# Fitting a nanobody to a charged helical surface

How can a binder grip a surface where nonpolar side chains lie among charged ones? Burying hydrocarbon is generally favorable, but a charge pulled out of water needs a partner in return. This was the problem posed by a largely helical site on a DUF2795 domain-containing protein from Methanobacteriaceae.

The target sequence: MAVTAADVERAIRGIDFPADRNDLIQQAQNNKADSNVIDILKNLPGNQFNSPIDVSKAFGKERRMHRG

The starting nanobody: QVQLVESGGGLVQAGGSLRLSCTASGYLTDNVDYAWYRQAPGKERELVAAIDDDGTPEYADSVKGRFTISRDNTKNTVSLQMDSLKPEDTAVYYCNAENFYEDSFLPDEFWGQGTQVTVSS

Predicted starting complex, target first:
């Protein structure tokens, strides 16, 4: 079962930008996201996210690199 | 609605070259990533190459140094130059596009119908 963009959006809902990867992970933990979503956030390429599109693009890249 | 149309597939001898093209008909924003996937009979679909909106490419290990992905944003076209082809490259190749939006986590995704590449020894 693949993590979707909607799963990531829900996991980090309420995040303030700019954010780094640890900020995304902490927000997801605070939102009680599933461990598979948190694992995806740990593997996102890049470490500086200025807006929702930066996260969305990073997720797309992670998905392609890790069995697409 | 966006449609992706692949072309350039065919039959080629091992060691040969092919160039695949994929053109999007319809409207895409400047924030589109393209990718090529392939699927051989009895195998799962796998990533071959991708290119983001900045033009940064990525490649599967099995094709690095042999394949080159490129894009032409004025024609909404992504291409895959395939050199030093091997029988193991035989597959249906699919074009993929992901269109991203500035204030959204949710992209749109589009797939082509596929083009056959057959590499004979």
């Amino acid at each position: 079962m693949a993590v979707t963009a909607a799963d990531v959006e829900r996991a980090i809902r309420g995040i303030d930008f700019p954010a780094d990867r640890n900020d995304l992970i902490q927000q997801a933990q605070n939102n009680k996201a599933d461990s598979n979503v948190i694992d995806i956030l740990k593997n996102l390429p890049g470490n500086q996210f200025n807006s929702p599109i930066d996260v969305s693009k990073a997720f797309g890249k992670e998905r392609r690199m890790h069995r697409g | 609605q966006v449609q992706l149309v692949e072309s350039g597939g065919g039959l080629v001898q091992a060691g040969g070259s092919l160039r695949l093209s994929c053109t999007a008909s319809g409207y895409l924003t400047d924030n589109v990533d393209y990718a090529w996937y392939r699927q051989a009979p009895g195998k799962e679909r796998e990533l071959v190459a991708a290119i983001d909106d900045d033009g940064t490419p990525e490649y599967a290990d099995s094709v690095k140094g042999r394949f080159t992905i490129s894009r032409d944003n004025t024609k909404n076209t992504v291409s895959l130059q395939m050199d030093s082809l091997k029988p193991e490259d035989t597959a249906v190749y699919y074009c993929n596009a992901e269109n991203f939006y500035e204030d959204s986590f949710l992209p749109d995704e589009f797939w082509g119908q596929g083009t056959q590449v057959t590499v004979s020894s």

All structures and binding effects described here were computed, and none was measured. Residues are numbered sequentially along each chain, not by an antibody scheme.

In the starting model, the binder's CDR3 loop laid Phe100, Phe105 and Leu106 against the target's helices. Acidic residues from all three CDR loops paired with target Lys57, Lys61, Arg63 and Arg64. Each trial was made from the best design so far and compared with it.

## 1. F105W

F105W, in CDR3, was predicted to weaken binding greatly. Phenylalanine had nestled among target Glu9, Ile12, Phe17, Pro52 and Val55, with a backbone hydrogen bond to Ser56. Tryptophan lost both that bond and the Phe17 contact, suggesting that its larger ring could not sit the same way.

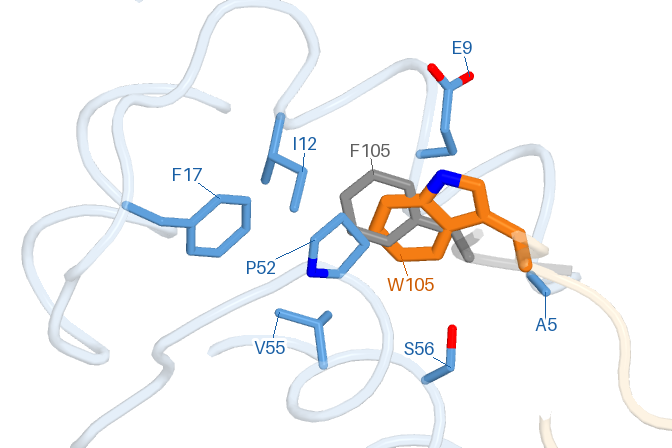
F105W, with the old side chain gray, the new one orange and target residues blue, including Glu9, Ile12, Phe17 and Ser56. Dashes in these pictures mark polar contacts in a single prediction; some don't hold up in repeat predictions, and the text doesn't count them.

## 2. E98I + F100E

Predicted binding weakened with E98I + F100E, both in CDR3. Isoleucine gave up the salt bridges from position 98 to target Arg63 and Arg64. Glutamate at 100 still touched target Ile53, Ser56 and Lys57 and added a hydrogen bond to Ser56, but it put a charge where a ring had been. Either substitution could have been responsible.

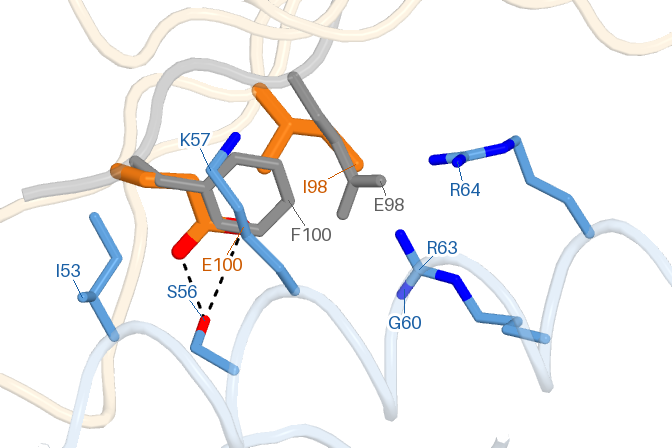
E98I + F100E with target Ile53, Ser56, Lys57, Arg63 and Arg64.

## 3. A35P + L106R

A35P + L106R left predicted binding about the same and was not kept. Proline in CDR1 made fuller contact with target Arg64 than alanine had. Leucine in CDR3 had covered target Ala5 and Ala6, whereas arginine kept Ala6 and formed a salt bridge with Glu9. It also approached target Arg10, whose repulsion may have offset that attraction.

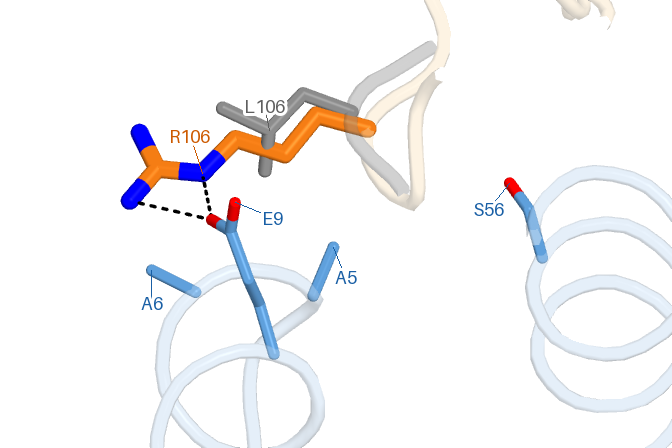
L106R beside target Ala5, Ala6, Glu9 and Ser56.

## 4. E58R

The CDR2 substitution E58R was predicted to weaken binding. Glutamate had only grazed target Arg64 and Met65, and arginine only grazed Lys61. Target Arg64, however, traded its contacts with binder Asp33 and Ala50 for hydrogen bonds to Tyr37 and Asn96. Reversing a charge beside this basic patch may have unsettled the pairing.

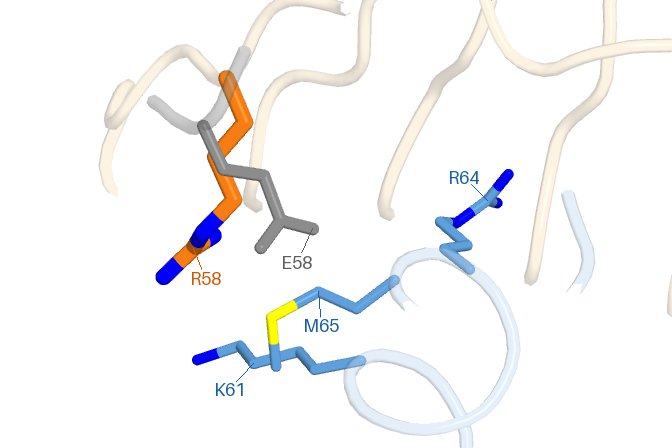
E58R near target Lys61, Arg64 and Met65.

## 5. N31Y + Y101P

For N31Y + Y101P, the prediction was weaker binding. Tyrosine in CDR1 preserved the contact with target Ile53 and added a backbone hydrogen bond to Lys57. Position 101 hardly reached the target in either form, but neighboring Phe100 lost its contact with target Ile53. Proline may have reshaped CDR3, although its effect was not isolated.

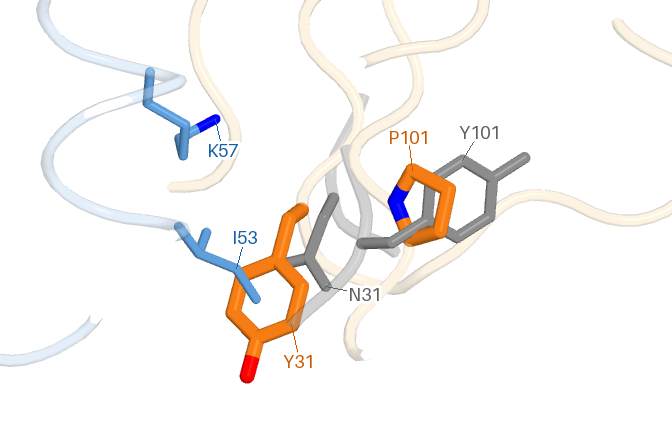
N31Y + Y101P with target Ile53 and Lys57.

## 6. D33F

D33F, in CDR1, made little difference to predicted binding and was not adopted. Aspartate's salt bridge to target Arg64 disappeared, as did the one from binder Glu98, while the new ring lay against target Lys57 and Lys61. Lysine has a long hydrocarbon stem, and packing there may have compensated.

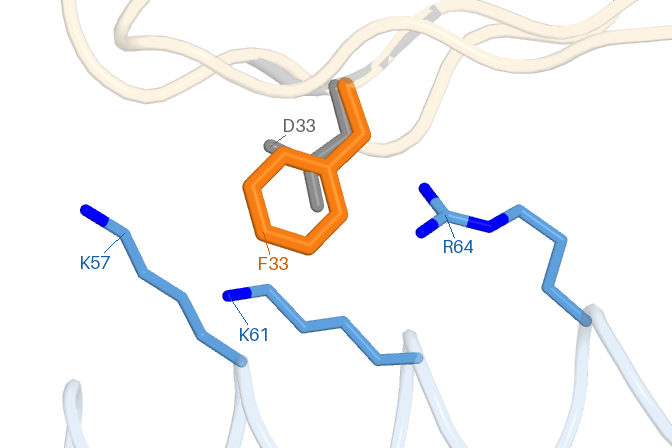
D33F among target Lys57, Lys61 and Arg64.

## 7. F100L + S104A

Together, F100L + S104A were predicted to weaken binding severely. In CDR3, Phe100 had rested on target Ile53, Ser56 and Lys57, while Ser104 had only skimmed the surface. The variant could not be placed reliably on the target, so no new contacts were available to explain the loss.

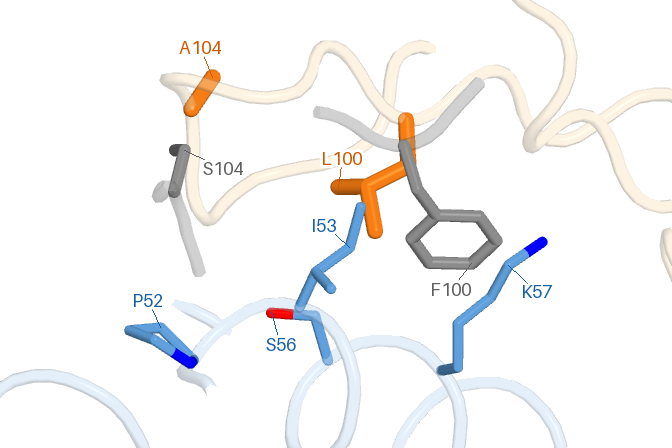
F100L + S104A with target Pro52, Ile53, Ser56 and Lys57.

## 8. F105D

With F105D, predicted binding weakened. Of the ring's partners, aspartate retained only target Glu9, which carries the same charge. The likely costs were lost nonpolar packing and repulsion between the carboxylates.

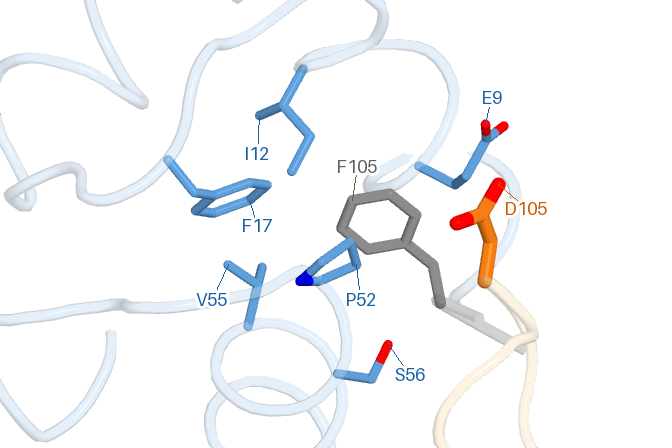
F105D among target Glu9, Ile12, Phe17, Pro52, Val55 and Ser56.

## 9. D53S + L106Y

D53S + L106Y was predicted to strengthen binding and became the best design so far. In CDR2, serine replaced a salt bridge to target Lys57 with a hydrogen bond. In CDR3, tyrosine kept leucine's contacts with target Ala5 and Ala6, and it also reached Glu9, packing against it and forming a hydrogen bond. That reach may have helped, but the two substitutions were not separated.

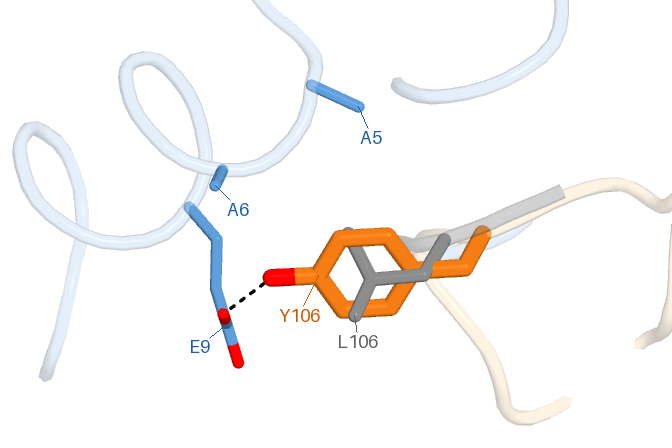
L106Y beside target Ala5, Ala6 and Glu9.

## 10. N99L

Predicted binding strengthened with N99L, which was carried forward. Neither asparagine nor leucine at this CDR3 position touched the target consistently, so the contacts did not explain the gain. An effect on the loop's own shape was one possibility.

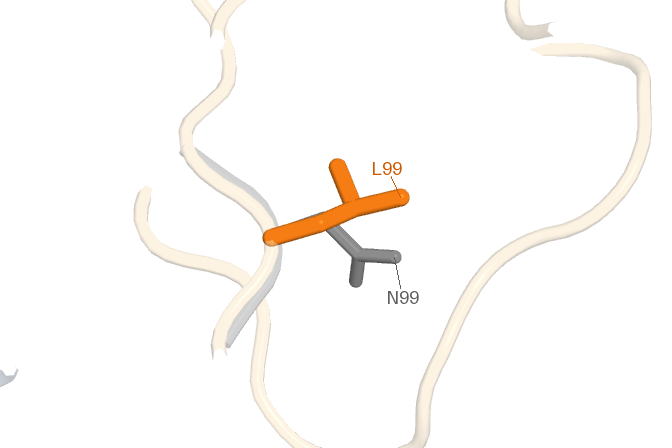
N99L, with no target residue near enough to be drawn.

## 11. Y101D + F105Y

Y101D + F105Y weakened predicted binding sharply. Position 101 remained at the margin of target Ile53. Tyrosine at 105 kept most of phenylalanine's contacts, including the backbone hydrogen bond, but lost target Phe17. Its hydroxyl may have been poorly suited to this largely nonpolar pocket, though the new charge at 101 could also have contributed.

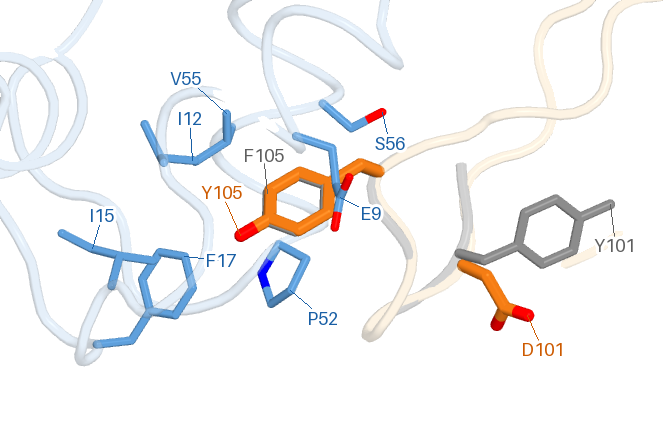
Y101D + F105Y with target residues including Glu9, Ile12, Phe17 and Val55.

## 12. S53L + S104K

S53L + S104K was predicted to weaken binding by a wide margin. Leucine could not supply serine's hydrogen bond to target Lys57, and lysine at 104 found no lasting partner where serine had brushed the surface. Binder Phe105 also exchanged target Phe17 for Val8, and binder Tyr106 lost target Glu9, suggesting a shift in CDR3.

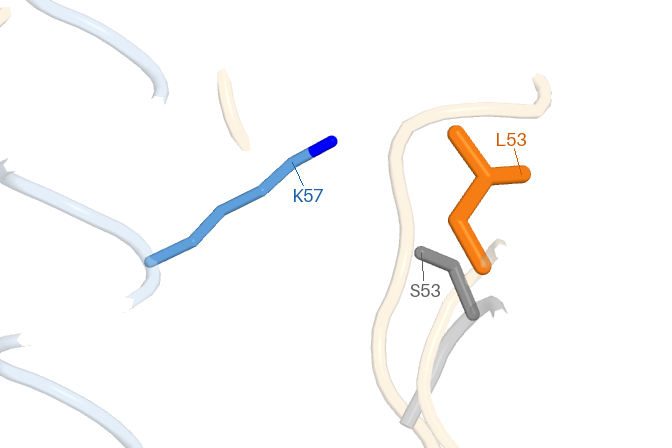
S53L beside target Lys57.

## 13. Y106M

For Y106M, the model gave weaker binding. Methionine still covered target Ala5 and Ala6 but lacked tyrosine's contact with Glu9, and binder Glu58 lost touch with target Met65. A flexible chain may have been costlier to hold in place than a rigid ring.

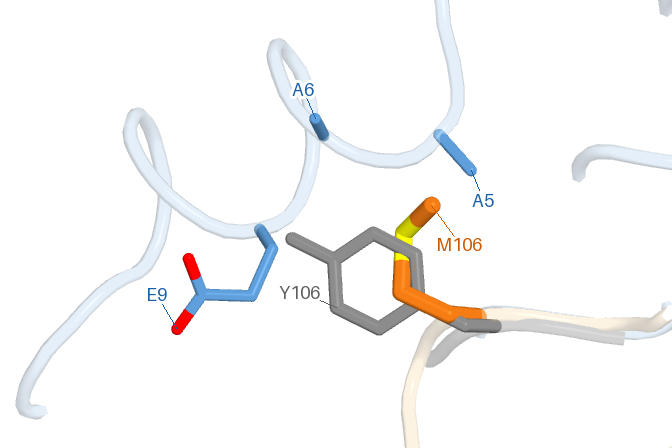
Y106M beside target Ala5, Ala6 and Glu9.

## 14. F100W

F100W was predicted to weaken binding. Tryptophan met target Ile53, Ser56 and Lys57 just as phenylalanine had. However, binder Asn31 lost its packing against target Ile53, and binder Asp33 switched its salt bridge from target Arg64 to Lys57. The bulkier ring may have displaced CDR1.

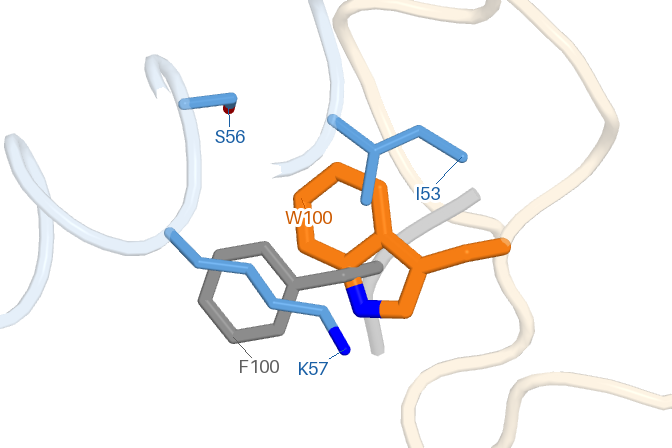
F100W against target Ile53, Ser56 and Lys57.

## 15. N31D + Y106I

N31D + Y106I strengthened predicted binding, and both substitutions were kept. Aspartate stayed against target Ile53 and turned asparagine's hydrogen bond with Lys57 into a salt bridge. Isoleucine covered target Ala5 and Ala6 without reaching Glu9, while binder Phe105 gained packing on target Ala5, Val8 and Ser56 and left Phe17. The charge pair, the reseated ring or both could have helped.

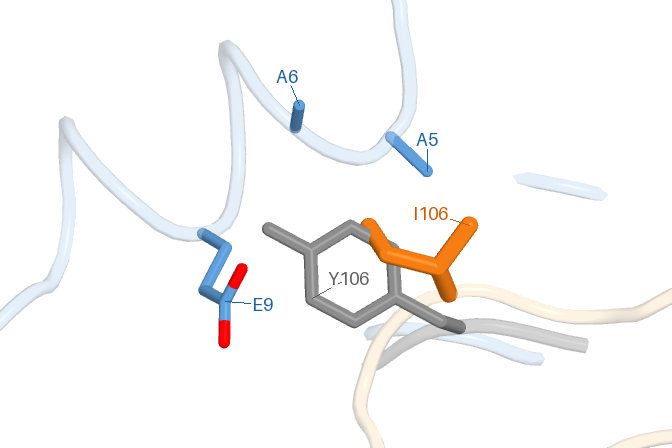
Y106I beside target Ala5, Ala6 and Glu9.

## 16. F100D + F105K

With F100D + F105K, predicted binding became far weaker. Both CDR3 rings gave way to charged side chains, and no dependable bound arrangement emerged. Presumably the charges were poor replacements against nonpolar target residues such as Val8, Ile12, Ile53 and Val55.

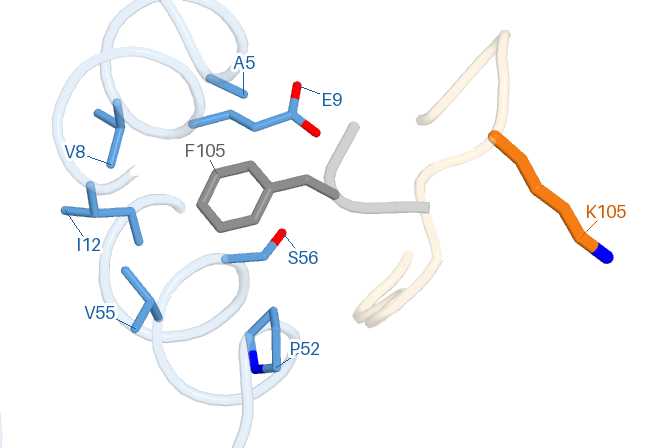
F105K, with the variant laid onto the earlier design's pose, near target Val8, Glu9, Ile12 and Val55.

## 17. D31N + I106L

D31N + I106L, which restored two starting residues, was predicted to weaken binding. The salt bridge to target Lys57 reverted to a hydrogen bond, and binder Phe105 returned to its earlier contacts. Leucine touched target Glu9 as well as Ala5 and Ala6, so reaching Glu9 apparently did not ensure a gain.

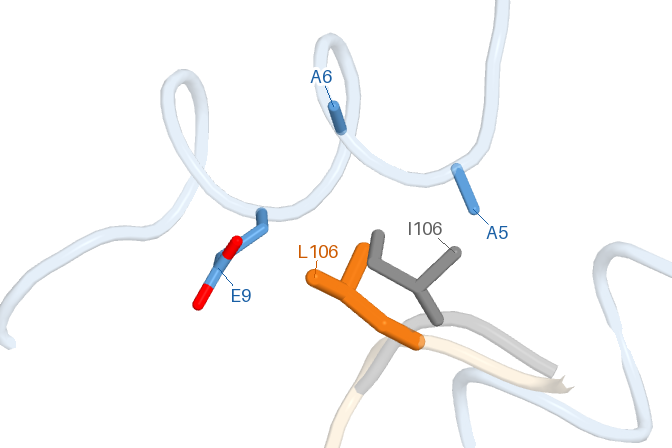
I106L beside target Ala5, Ala6 and Glu9.

## 18. F100L + F105V

The pair F100L + F105V weakened predicted binding. Leucine lost target Ser56, while valine kept the backbone hydrogen bond but no longer packed against target Ala5, Ile12 or Ser56. Both side chains were still nonpolar, which suggested that size and shape mattered too.

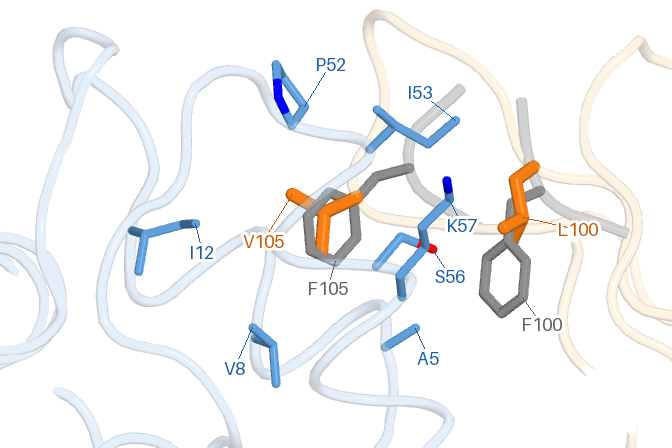
F100L + F105V with target residues including Val8, Ile12, Ile53 and Lys57.

## 19. F105P

F105P was predicted to weaken binding greatly. Proline retained only the contact with target Glu9 and the backbone hydrogen bond to Ser56, and binder Ser53 lost its bond to target Lys57. Proline's small ring probably left the pocket unfilled and may have constrained the loop.

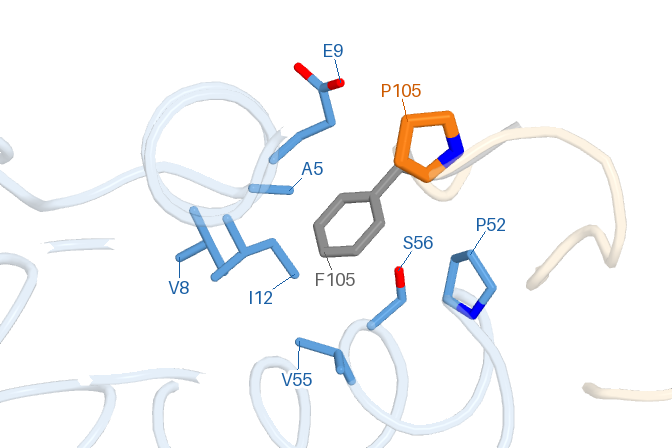
F105P among target Ala5, Val8, Glu9, Ile12, Pro52, Val55 and Ser56.

## What this target wants from a binder

The best design overall came from trial 15 and differed from the start by N31D + D53S + N99L + L106I. It was predicted to bind far more strongly than the starting nanobody, and its interface was modelled with confidence.

Its sequence: QVQLVESGGGLVQAGGSLRLSCTASGYLTDDVDYAWYRQAPGKERELVAAIDSDGTPEYADSVKGRFTISRDNTKNTVSLQMDSLKPEDTAVYYCNAELFYEDSFIPDEFWGQGTQVTVSS

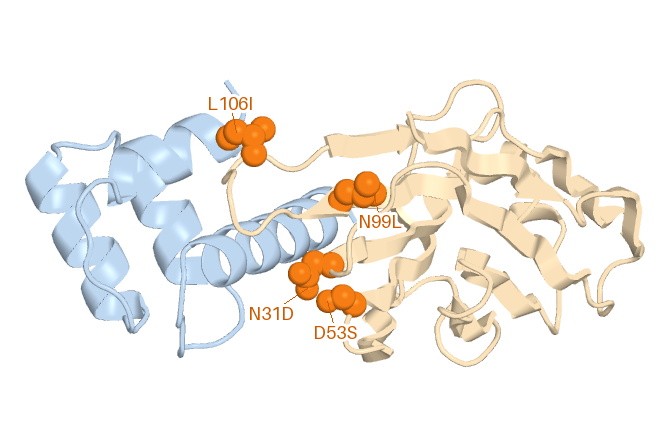
The final complex, with the target pale blue, the binder pale orange and side chains that differ from the start as orange spheres.

The predictions favored phenylalanine at two CDR3 positions. Binder Phe105 filled the pocket around target Val8, Ile12, Pro52 and Val55, while binder Phe100 lay across target Ile53, Ser56 and Lys57. Every variant that replaced either ring fared worse. Binder position 106, over target Ala5 and Ala6, was more tolerant: tyrosine and isoleucine each appeared in an improved pair, although methionine fell short of tyrosine. Leucine was preferred to asparagine at binder position 99 despite making no steady contact.

Around this core, the predictions favored acidic and polar partners for the target's basic side chains. Binder Asp31 and Ser53 met target Lys57, binder Asp52 met target Lys61, and binder Asp33 and Glu98 shared target Arg64, with Glu98 also reaching Arg63. Binder Leu47 and Ala50 added packing against that same Arg64. Not every salt bridge appeared essential, since position 33 tolerated phenylalanine.

The predictions argued against enlarging, shrinking or charging the two rings, and against arginine at binder position 58 beside the basic patch. They favored a closely fitted aromatic core with a mostly acidic rim.